Biochemist: The target is an aminoglycoside phosphotransferase domain-containing protein from Anaerolineae: MSSLGRLPAQERQRLIRPLLDWLAQAGQQVDCQWGGWRITRVGGGGSNLLYRVTNSAHDLAIKFTLRDARDRAGREYAALCVLQEAGLAVAPEPILLDRTSYAQPVVVQTWLDGKVSATPPTSDADWRKLVQHFA

The starting binder is this nanobody, numbered sequentially along its chain: QVQLVESGGGLVQPGGSLRLSCAASGITFGNKFMGWYRQAPGKQRELVARSLISGLTRYADSVKGRFTISRDNDKSTVYLQMNSLKPEDTAVYYCNIGGPEDYWDDDAGSWGQGTQVTVSS

In silico complex, binder last:
């Protein structure tokens, strides 16, 4: 099955950018369809928003996360990249990181049951301990 | 403005060693991915070695066991130690540093100008 991340950057942006733009504008609707995607707000509290977005070809998690000085979104996405590079298929696949275009940083990854929920097994601390060999 | 300055290339005999350096300015090494790529005449540029956050490293199969990537965060420098060099290692070697957002895009990030490595008897 083709990975969205492996698509050329322009094609990946063409598929995902309109969806992110719409989510950033439309706010926090619970269940809807837009642009060929079924969108479900799955979780998030406080300053975080988690959506599951699906169509016939893709099943994705889209996270709008807290912007802070420690770059939580960047650190989370980097951990996914390390796991992807290491060949560990048990983690969600990184698709896109955007720290600048929206009010909140955005991480897009594949949806993997039990891995993309609002629980923090994707926290930088948990994933860093799993994959760190040098610090 | 990120600037990368590579050094350490040159002419060596087969079996010899070289150490490439890439001095970076204008960048914090934090969660950056760093790598060395090479391009031989008539070939596409290929990944040689990559250093991710946490110190995870990956190598092309053709250099595994002979090349070692490392970084010195205090000096903002990434290195490539190349041992047991072979004629097929002849290429221009490029340093690349990028954020995690550049992970899938081999052409993205900041690039050095390259340093020539020639392995010939």
């Amino acid at each position: 099955m083709s990975s969205l991340g492996r698509l050329p950057a322009q094609e990946r942006q063409r598929l995902i950018r309109p969806l992110l733009d719409w989510l950033a504008q439309a706010g926090q609707q619970v269940d809807c369809q837009w642009g060929g995607w079924r969108i479900t707000r799955v979780g998030g509290g406080g300053s975080n928003l988690l959506y599951r977005v699906t169509n016939s070809a893709h099943d994705l998690a889209i996270k709008f996360t807290l912007r802070d000085a420690r770059d939580r979104a960047g650190r989370e996405y980097a951990a996914l990249c390390v796991l992807q590079e290491a060949g560990l298929a048990v983690a969600p696949e990184p698709i896109l990181l955007d720290r600048t275009s929206y009010a909140q940083p955005v991480v897009v990854q594949t949806w993997l049951d039990g891995k993309v929920s609002a629980t923090p097994p994707t926290s930088d601390a948990d994933w860093r301990k799993l994959v760190q060999h040098f610090a | 403005q990120v600037q990368l300055v590579e050094s350490g290339g040159g002419l060596v005999q087969p079996g010899g060693s070289l150490r490439l350096s890439c001095a970076a300015s204008g960048i914090t090494f934090g969660n950056k991915f760093m790598g060395w790529y090479r391009q031989a005449p008539g070939k596409q540029r290929e990944l040689v070695a990559r250093s991710l956050i946490s110190g995870l490293t990956r190598y092309a199969d053709s250099v595994k066991g002979r090349f070692t990537i490392s970084r010195d965060n205090d000096k903002s420098t990434v290195y490539l130690q190349m041992n047991s060099l072979k004629p097929e290692d002849t290429a221009v070697y490029y340093c690349n540093i990028g954020g995690p957002e550049d992970y899938w895009d081999d052409d993205a990030g900041s690039w050095g100008q390259g340093t020539q490595v020639t392995v010939s008897s």

Structural biologist: All structures and outcomes here come from prediction, not from measurement.

Biochemist: Would Leu56Val+Trp104Leu likely compromise the binder's hold on the target?

Structural biologist: Yes, the predicted hold weakens sharply. Leu56 in CDR2 rests on the target's Ala86, while Trp104 in CDR3 spreads over its Gly5, Arg6, Gln84, Glu93 and Pro94, hydrogen-bonding to the Pro94 backbone. Both swaps shrink a side chain, but the variant has no reliable pose to show which matters.

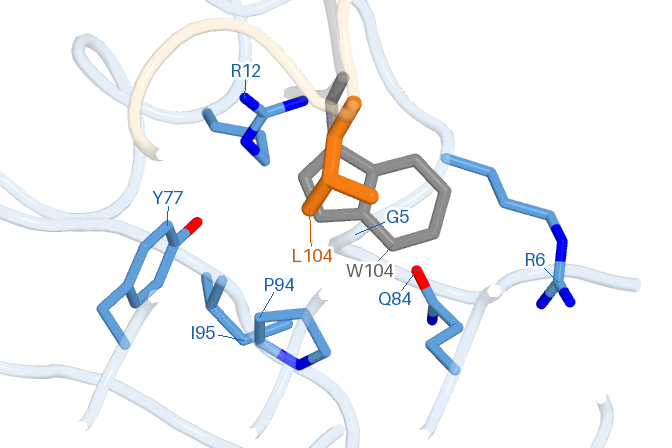
Trp104Leu near the target's Gly5, Gln84 and Pro94, with the old side chain gray, the new one orange and target residues blue. Only one of the repeated predictions is pictured each time, with dashes for its possible hydrogen bonds; the discussion ignores those that don't recur across predictions.

Biochemist: Does Leu52Thr+Asp105Thr improve predicted affinity?

Structural biologist: No, it drops steeply, and the placement becomes uncertain. Leu52 lies against the target's Val82 and Glu85, and Asp105 forms a salt bridge with its Arg12. Threonine offers less nonpolar surface at the first site and no charge at the second.

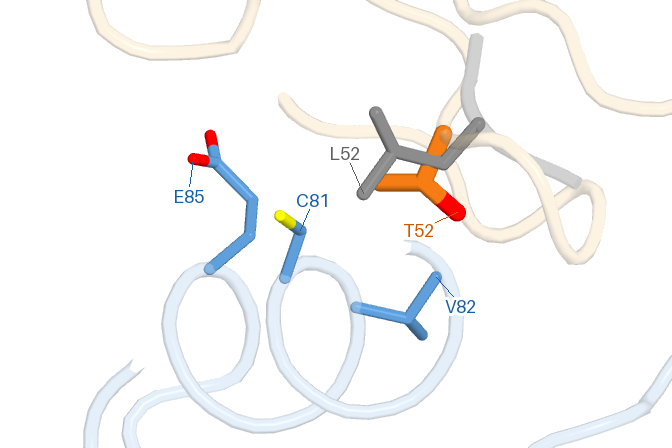
Leu52Thr, laid onto the earlier pose, beside the target's Cys81, Val82 and Glu85.

Biochemist: Is Leu56Asn+Pro100Phe harmful or helpful?

Structural biologist: Very harmful in the prediction, with no settled pose. Asparagine brings a polar amide to the contact with the target's Ala86. Pro100 sits against the target's helix at Tyr77 and Ala78, where phenylalanine might crowd the fit or loosen CDR3.

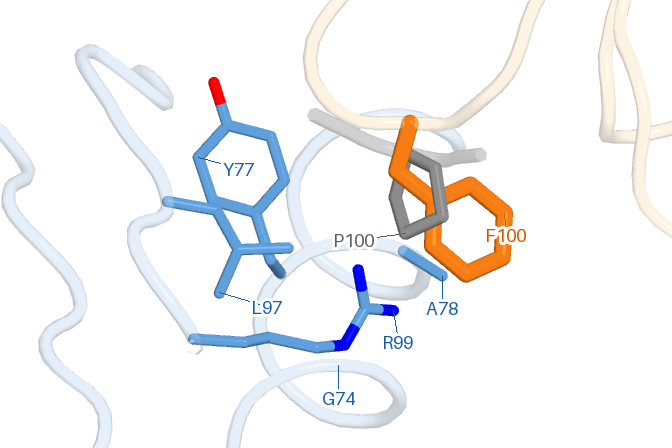
Pro100Phe near the target's Tyr77 and Ala78.

Biochemist: Tell me if Ile53Val+Glu101Asp compromises predicted binding.

Structural biologist: Yes, severely; the modelled pose is no longer dependable. Ile53 only grazes the target's Ala78 and Val82, but Glu101 leans on its Leu97 and pairs with Arg99. Aspartate keeps the charge, yet may fall short of that arginine.

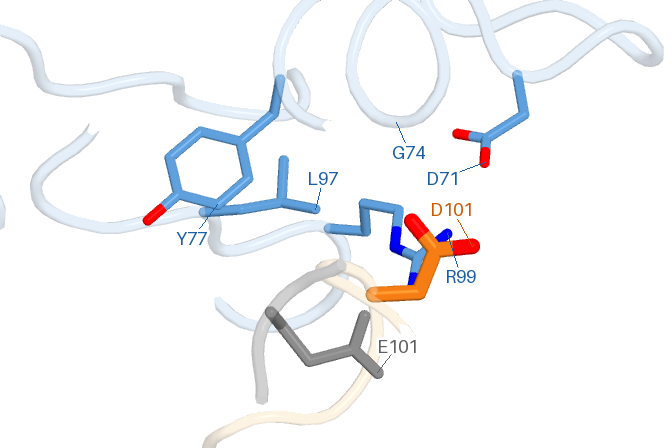
Glu101Asp, laid onto the earlier pose, near the target's Leu97 and Arg99.

Biochemist: Would Phe33Pro+Arg58Asn likely loosen the hold?

Structural biologist: Yes, greatly, and no convincing complex is predicted. Phe33 in CDR1 covers the target's Ala78 and Cys81. Arg58 salt-bridges the target's Glu85 and hydrogen-bonds to its backbone. The swaps remove both an aromatic face and a complementary charge.

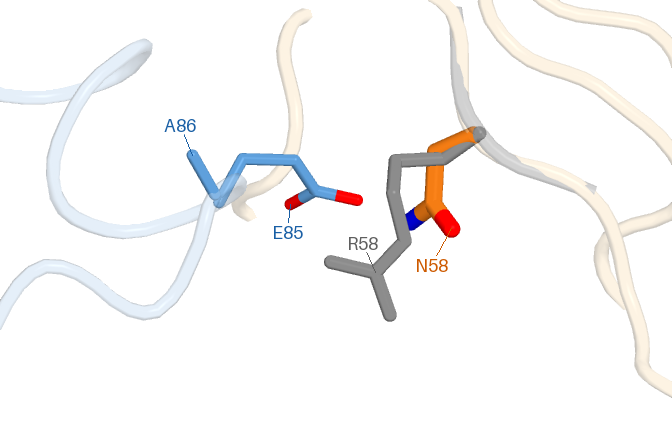
Arg58Asn, laid onto the earlier pose, by the target's Glu85 and Ala86.

Biochemist: Can you say whether Asn31Asp+Leu56Lys raises computed affinity?

Structural biologist: It falls a long way, leaving the pose unresolved. Asn31 just brushes the target's Asp71, Gly74, Arg75 and Ala78, so aspartate would meet mixed charges. Lysine puts a charge by the target's nonpolar Ala86. Either could be unwelcome.

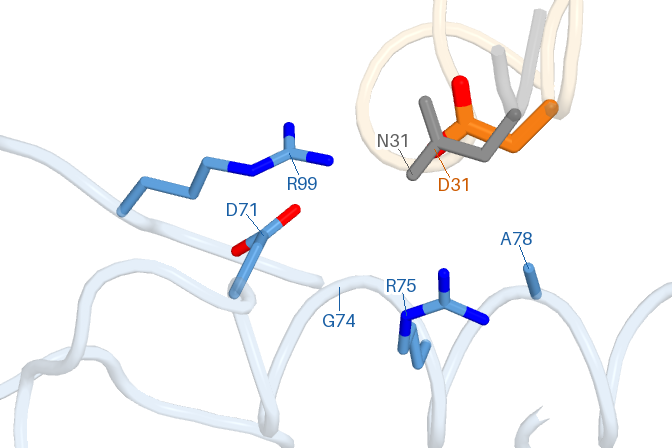
Asn31Asp near the target's Asp71, Gly74 and Arg75.

Biochemist: Does Ser54Leu+Tyr103His help or harm?

Structural biologist: It harms predicted binding badly, and no clear pose emerges. Ser54 has only glancing contact with the target's Val82 and Val131. Tyr103 nestles against the target's Cys81, Gln84 and Glu85, hydrogen-bonding to Glu85's side chain and backbone. The shorter histidine may not reproduce that arrangement.

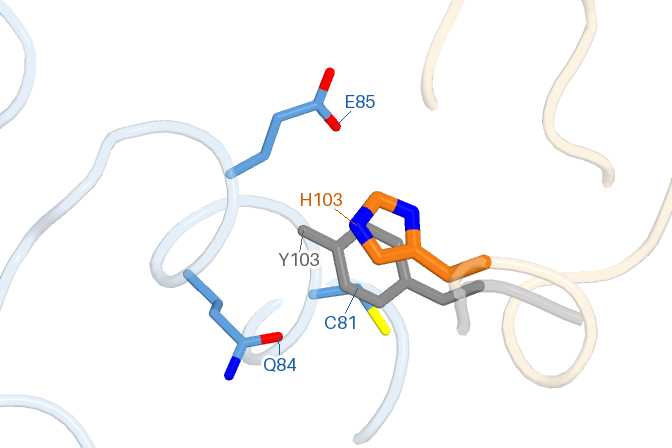
Tyr103His beside the target's Cys81, Gln84 and Glu85.

Biochemist: Tell me whether Arg50Gly+Leu52Asn undermines modelled binding.

Structural biologist: It does, heavily, with no trustworthy placement. Glycine deletes Arg50's salt bridge to the target's Glu85, and asparagine makes the contact with its Val82 polar. Both plausibly weaken the grip on the same helix.

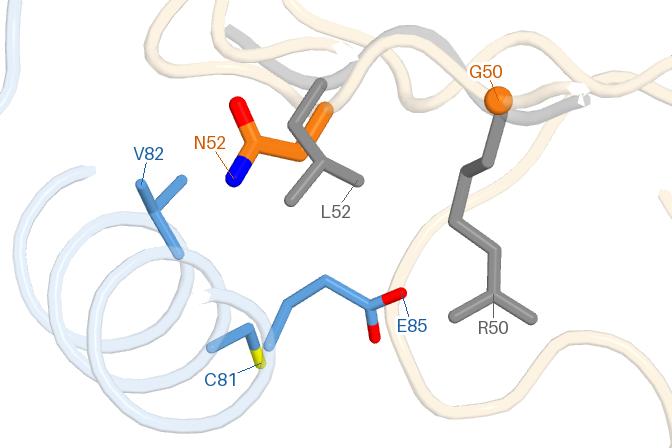
Leu52Asn+Arg50Gly, laid onto the earlier pose, facing the target's Cys81, Val82 and Glu85.

Biochemist: Is Leu56Phe+Glu101Arg likely to compromise the hold?

Structural biologist: Yes, the predicted loss is large and the pose doubtful. Arginine would face the target's Arg99, turning attraction into repulsion. Phenylalanine keeps position 56 nonpolar, though its fit against the target's Ala86 is unknown.

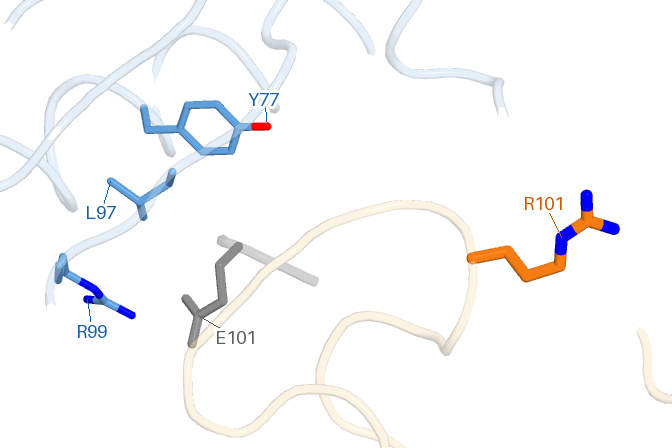
Glu101Arg, laid onto the earlier pose, near the target's Leu97 and Arg99.

Biochemist: Does Arg58Asn+Asp105Gly improve expected affinity?

Structural biologist: No, it plunges, and the binder's position is unclear. The swaps remove the charges paired with the target's Glu85 and Arg12, respectively. Arg58Asn has now fared poorly with two different partners, which casts suspicion on it without isolating it.

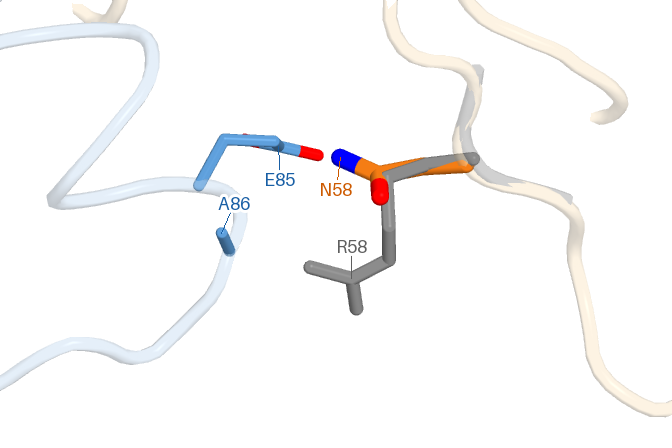
Arg58Asn, laid onto the earlier pose, beside the target's Glu85 and Ala86.

Biochemist: Is Glu101Ser+Tyr103Lys helpful or harmful?

Structural biologist: Strongly harmful by prediction, with no credible pose. Serine cannot salt-bridge the target's Arg99. Lysine might pair with the target's Glu85, but lacks the ring that rests on Cys81 and Gln84. The starting design remains the incumbent.

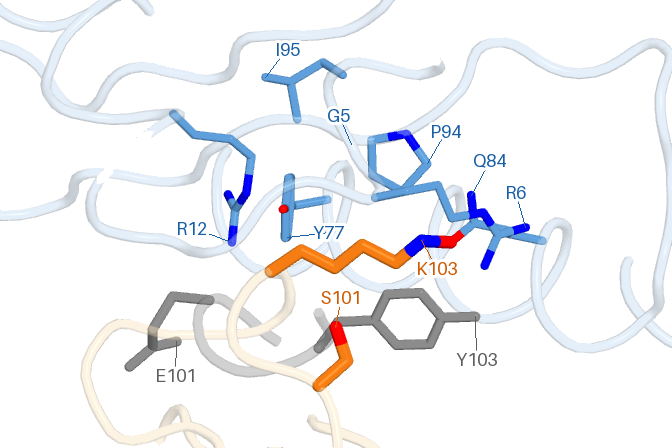
Tyr103Lys+Glu101Ser, with the target's Tyr77, Gln84 and Pro94 among the residues drawn.

Biochemist: Tell me if Gly55Val+Trp104Leu compromises predicted binding.

Structural biologist: It doesn't; it strengthens it, and both swaps enter the new incumbent. Leu104 trades tryptophan's contacts, hydrogen bond included, for packing on the target's Arg12 and Ile95. Position 55 makes no consistent target contact before or after. The binder's Leu52, Tyr103 and Asp105 also gain the target's Cys81, Pro94 and Ala9, respectively.

Perhaps the smaller leucine lets the loops settle differently, but neither swap can claim the credit alone. The earlier loss with Leu56Val+Trp104Leu may reflect Val56, or the absence of Val55.

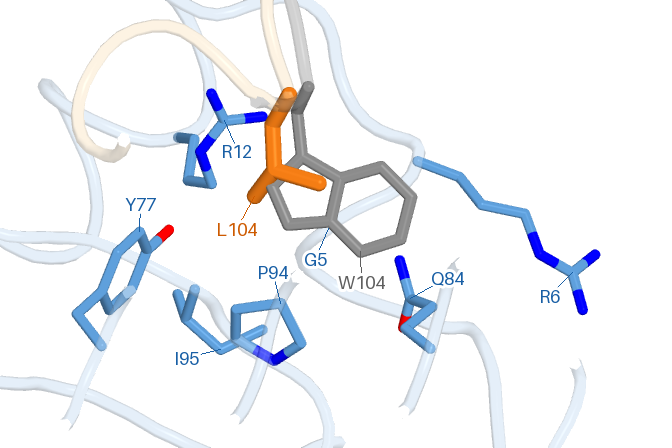
Trp104Leu near the target's Arg12, Pro94 and Ile95.

Biochemist: Would Phe33Tyr+Arg58Asp likely weaken this incumbent's hold?

Structural biologist: Yes, drastically, and the predicted pose becomes unreliable. Aspartate replaces the salt bridge to the target's Glu85 with a like charge. Tyrosine adds a hydroxyl at the largely nonpolar contact with its Ala78 and Cys81, which could also cost something.

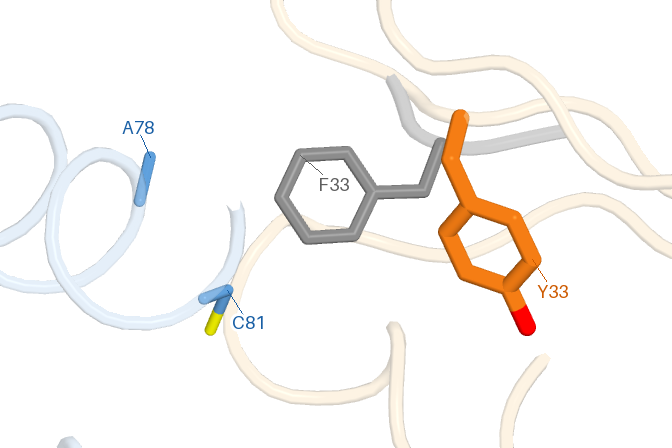
Phe33Tyr, laid onto the earlier pose, against the target's Ala78 and Cys81.

Biochemist: Can you tell me whether Gly30Ser+Leu56Ile improves predicted affinity?

Structural biologist: Yes, it improves, and this variant becomes the incumbent. Leu56 by now touches the target's Val82, Glu85 and Ala86; isoleucine keeps them all and adds Val131. Position 30 in CDR1 has no lasting contact either way. Fuller nonpolar packing may explain the gain, though Ser30 could act indirectly. It comes despite Tyr103 losing its hydrogen bond to the backbone of the target's Glu85, and Asp105 its salt bridge to the target's Arg12.

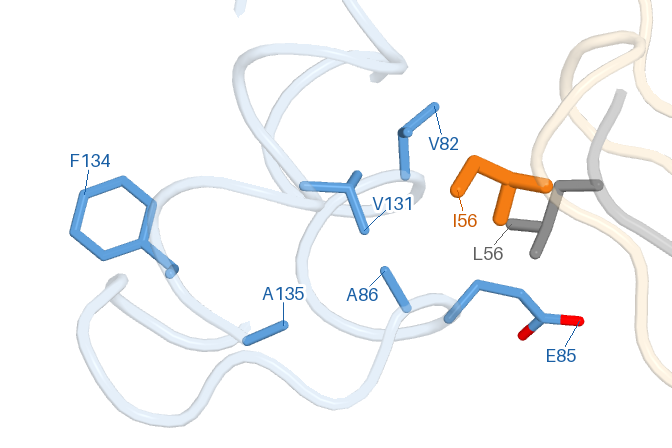
Leu56Ile among the target's Val82, Glu85, Ala86 and Val131.

Biochemist: Is Ile53Thr+Ile56Val harmful or helpful?

Structural biologist: Markedly harmful to predicted binding, so the incumbent stays. Ile53 now lies on the target's Val82 and Trp127, and threonine keeps only Trp127. Val56 retains the target's Val82 and Val131 and picks up Trp127, but lets go of Glu85 and Ala86. The smaller pair probably covers this patch less well.

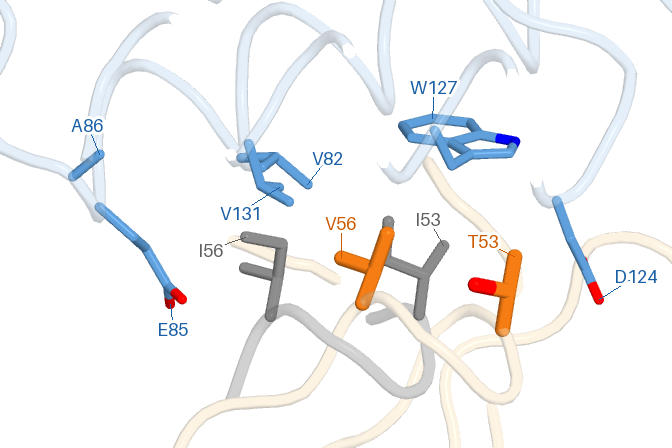
Ile56Val+Ile53Thr near the target's Val82, Ala86, Trp127 and Val131.

Biochemist: Which design is best overall?

Structural biologist: The one carrying Gly30Ser+Gly55Val+Leu56Ile+Trp104Leu, with a confidently modelled interface and far better predicted binding than the start: QVQLVESGGGLVQPGGSLRLSCAASGITFSNKFMGWYRQAPGKQRELVARSLISVITRYADSVKGRFTISRDNDKSTVYLQMNSLKPEDTAVYYCNIGGPEDYLDDDAGSWGQGTQVTVSS

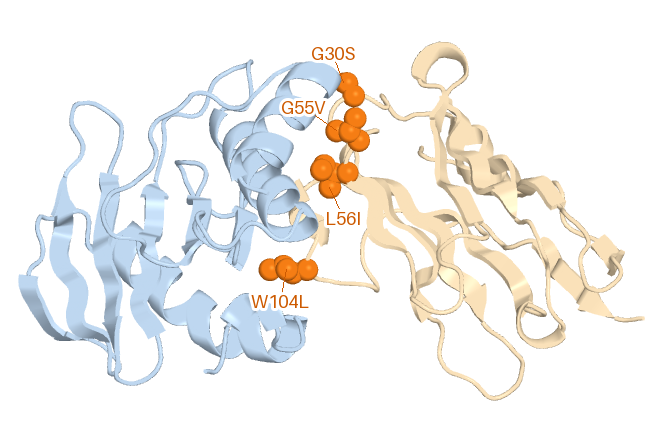
The final complex, with the target pale blue, the binder pale orange and side chains that differ from the start as orange spheres.

Biochemist: What does this target want from a binder?

Structural biologist: The predictions favor nonpolar cover for the target's helix from Ala78 to Ala86, supplied by the binder's Phe33, Leu52, Ile53, Ile56 and Pro100. The two isoleucines also reach the target's Trp127 and Val131. Nearby in the final model, Ser54 hydrogen-bonds to the target's Asp124, and Val55 rests on its Asp124 and Arg128.

They also favor the binder's Arg50, Arg58 and Tyr103 around the target's Glu85, and Glu101 opposite its Arg99. Leucine at 104, alongside Val55, suits the target's Arg12 and Ile95, while the Asp105 salt bridge appears dispensable.

They disfavor removing or reversing the charges at 50, 58 and 101, shortening Glu101, replacing Tyr103 with histidine or lysine, and putting smaller or polar side chains at 52, 53 and 56. Since every swap came with a partner, these preferences for single positions remain inferences.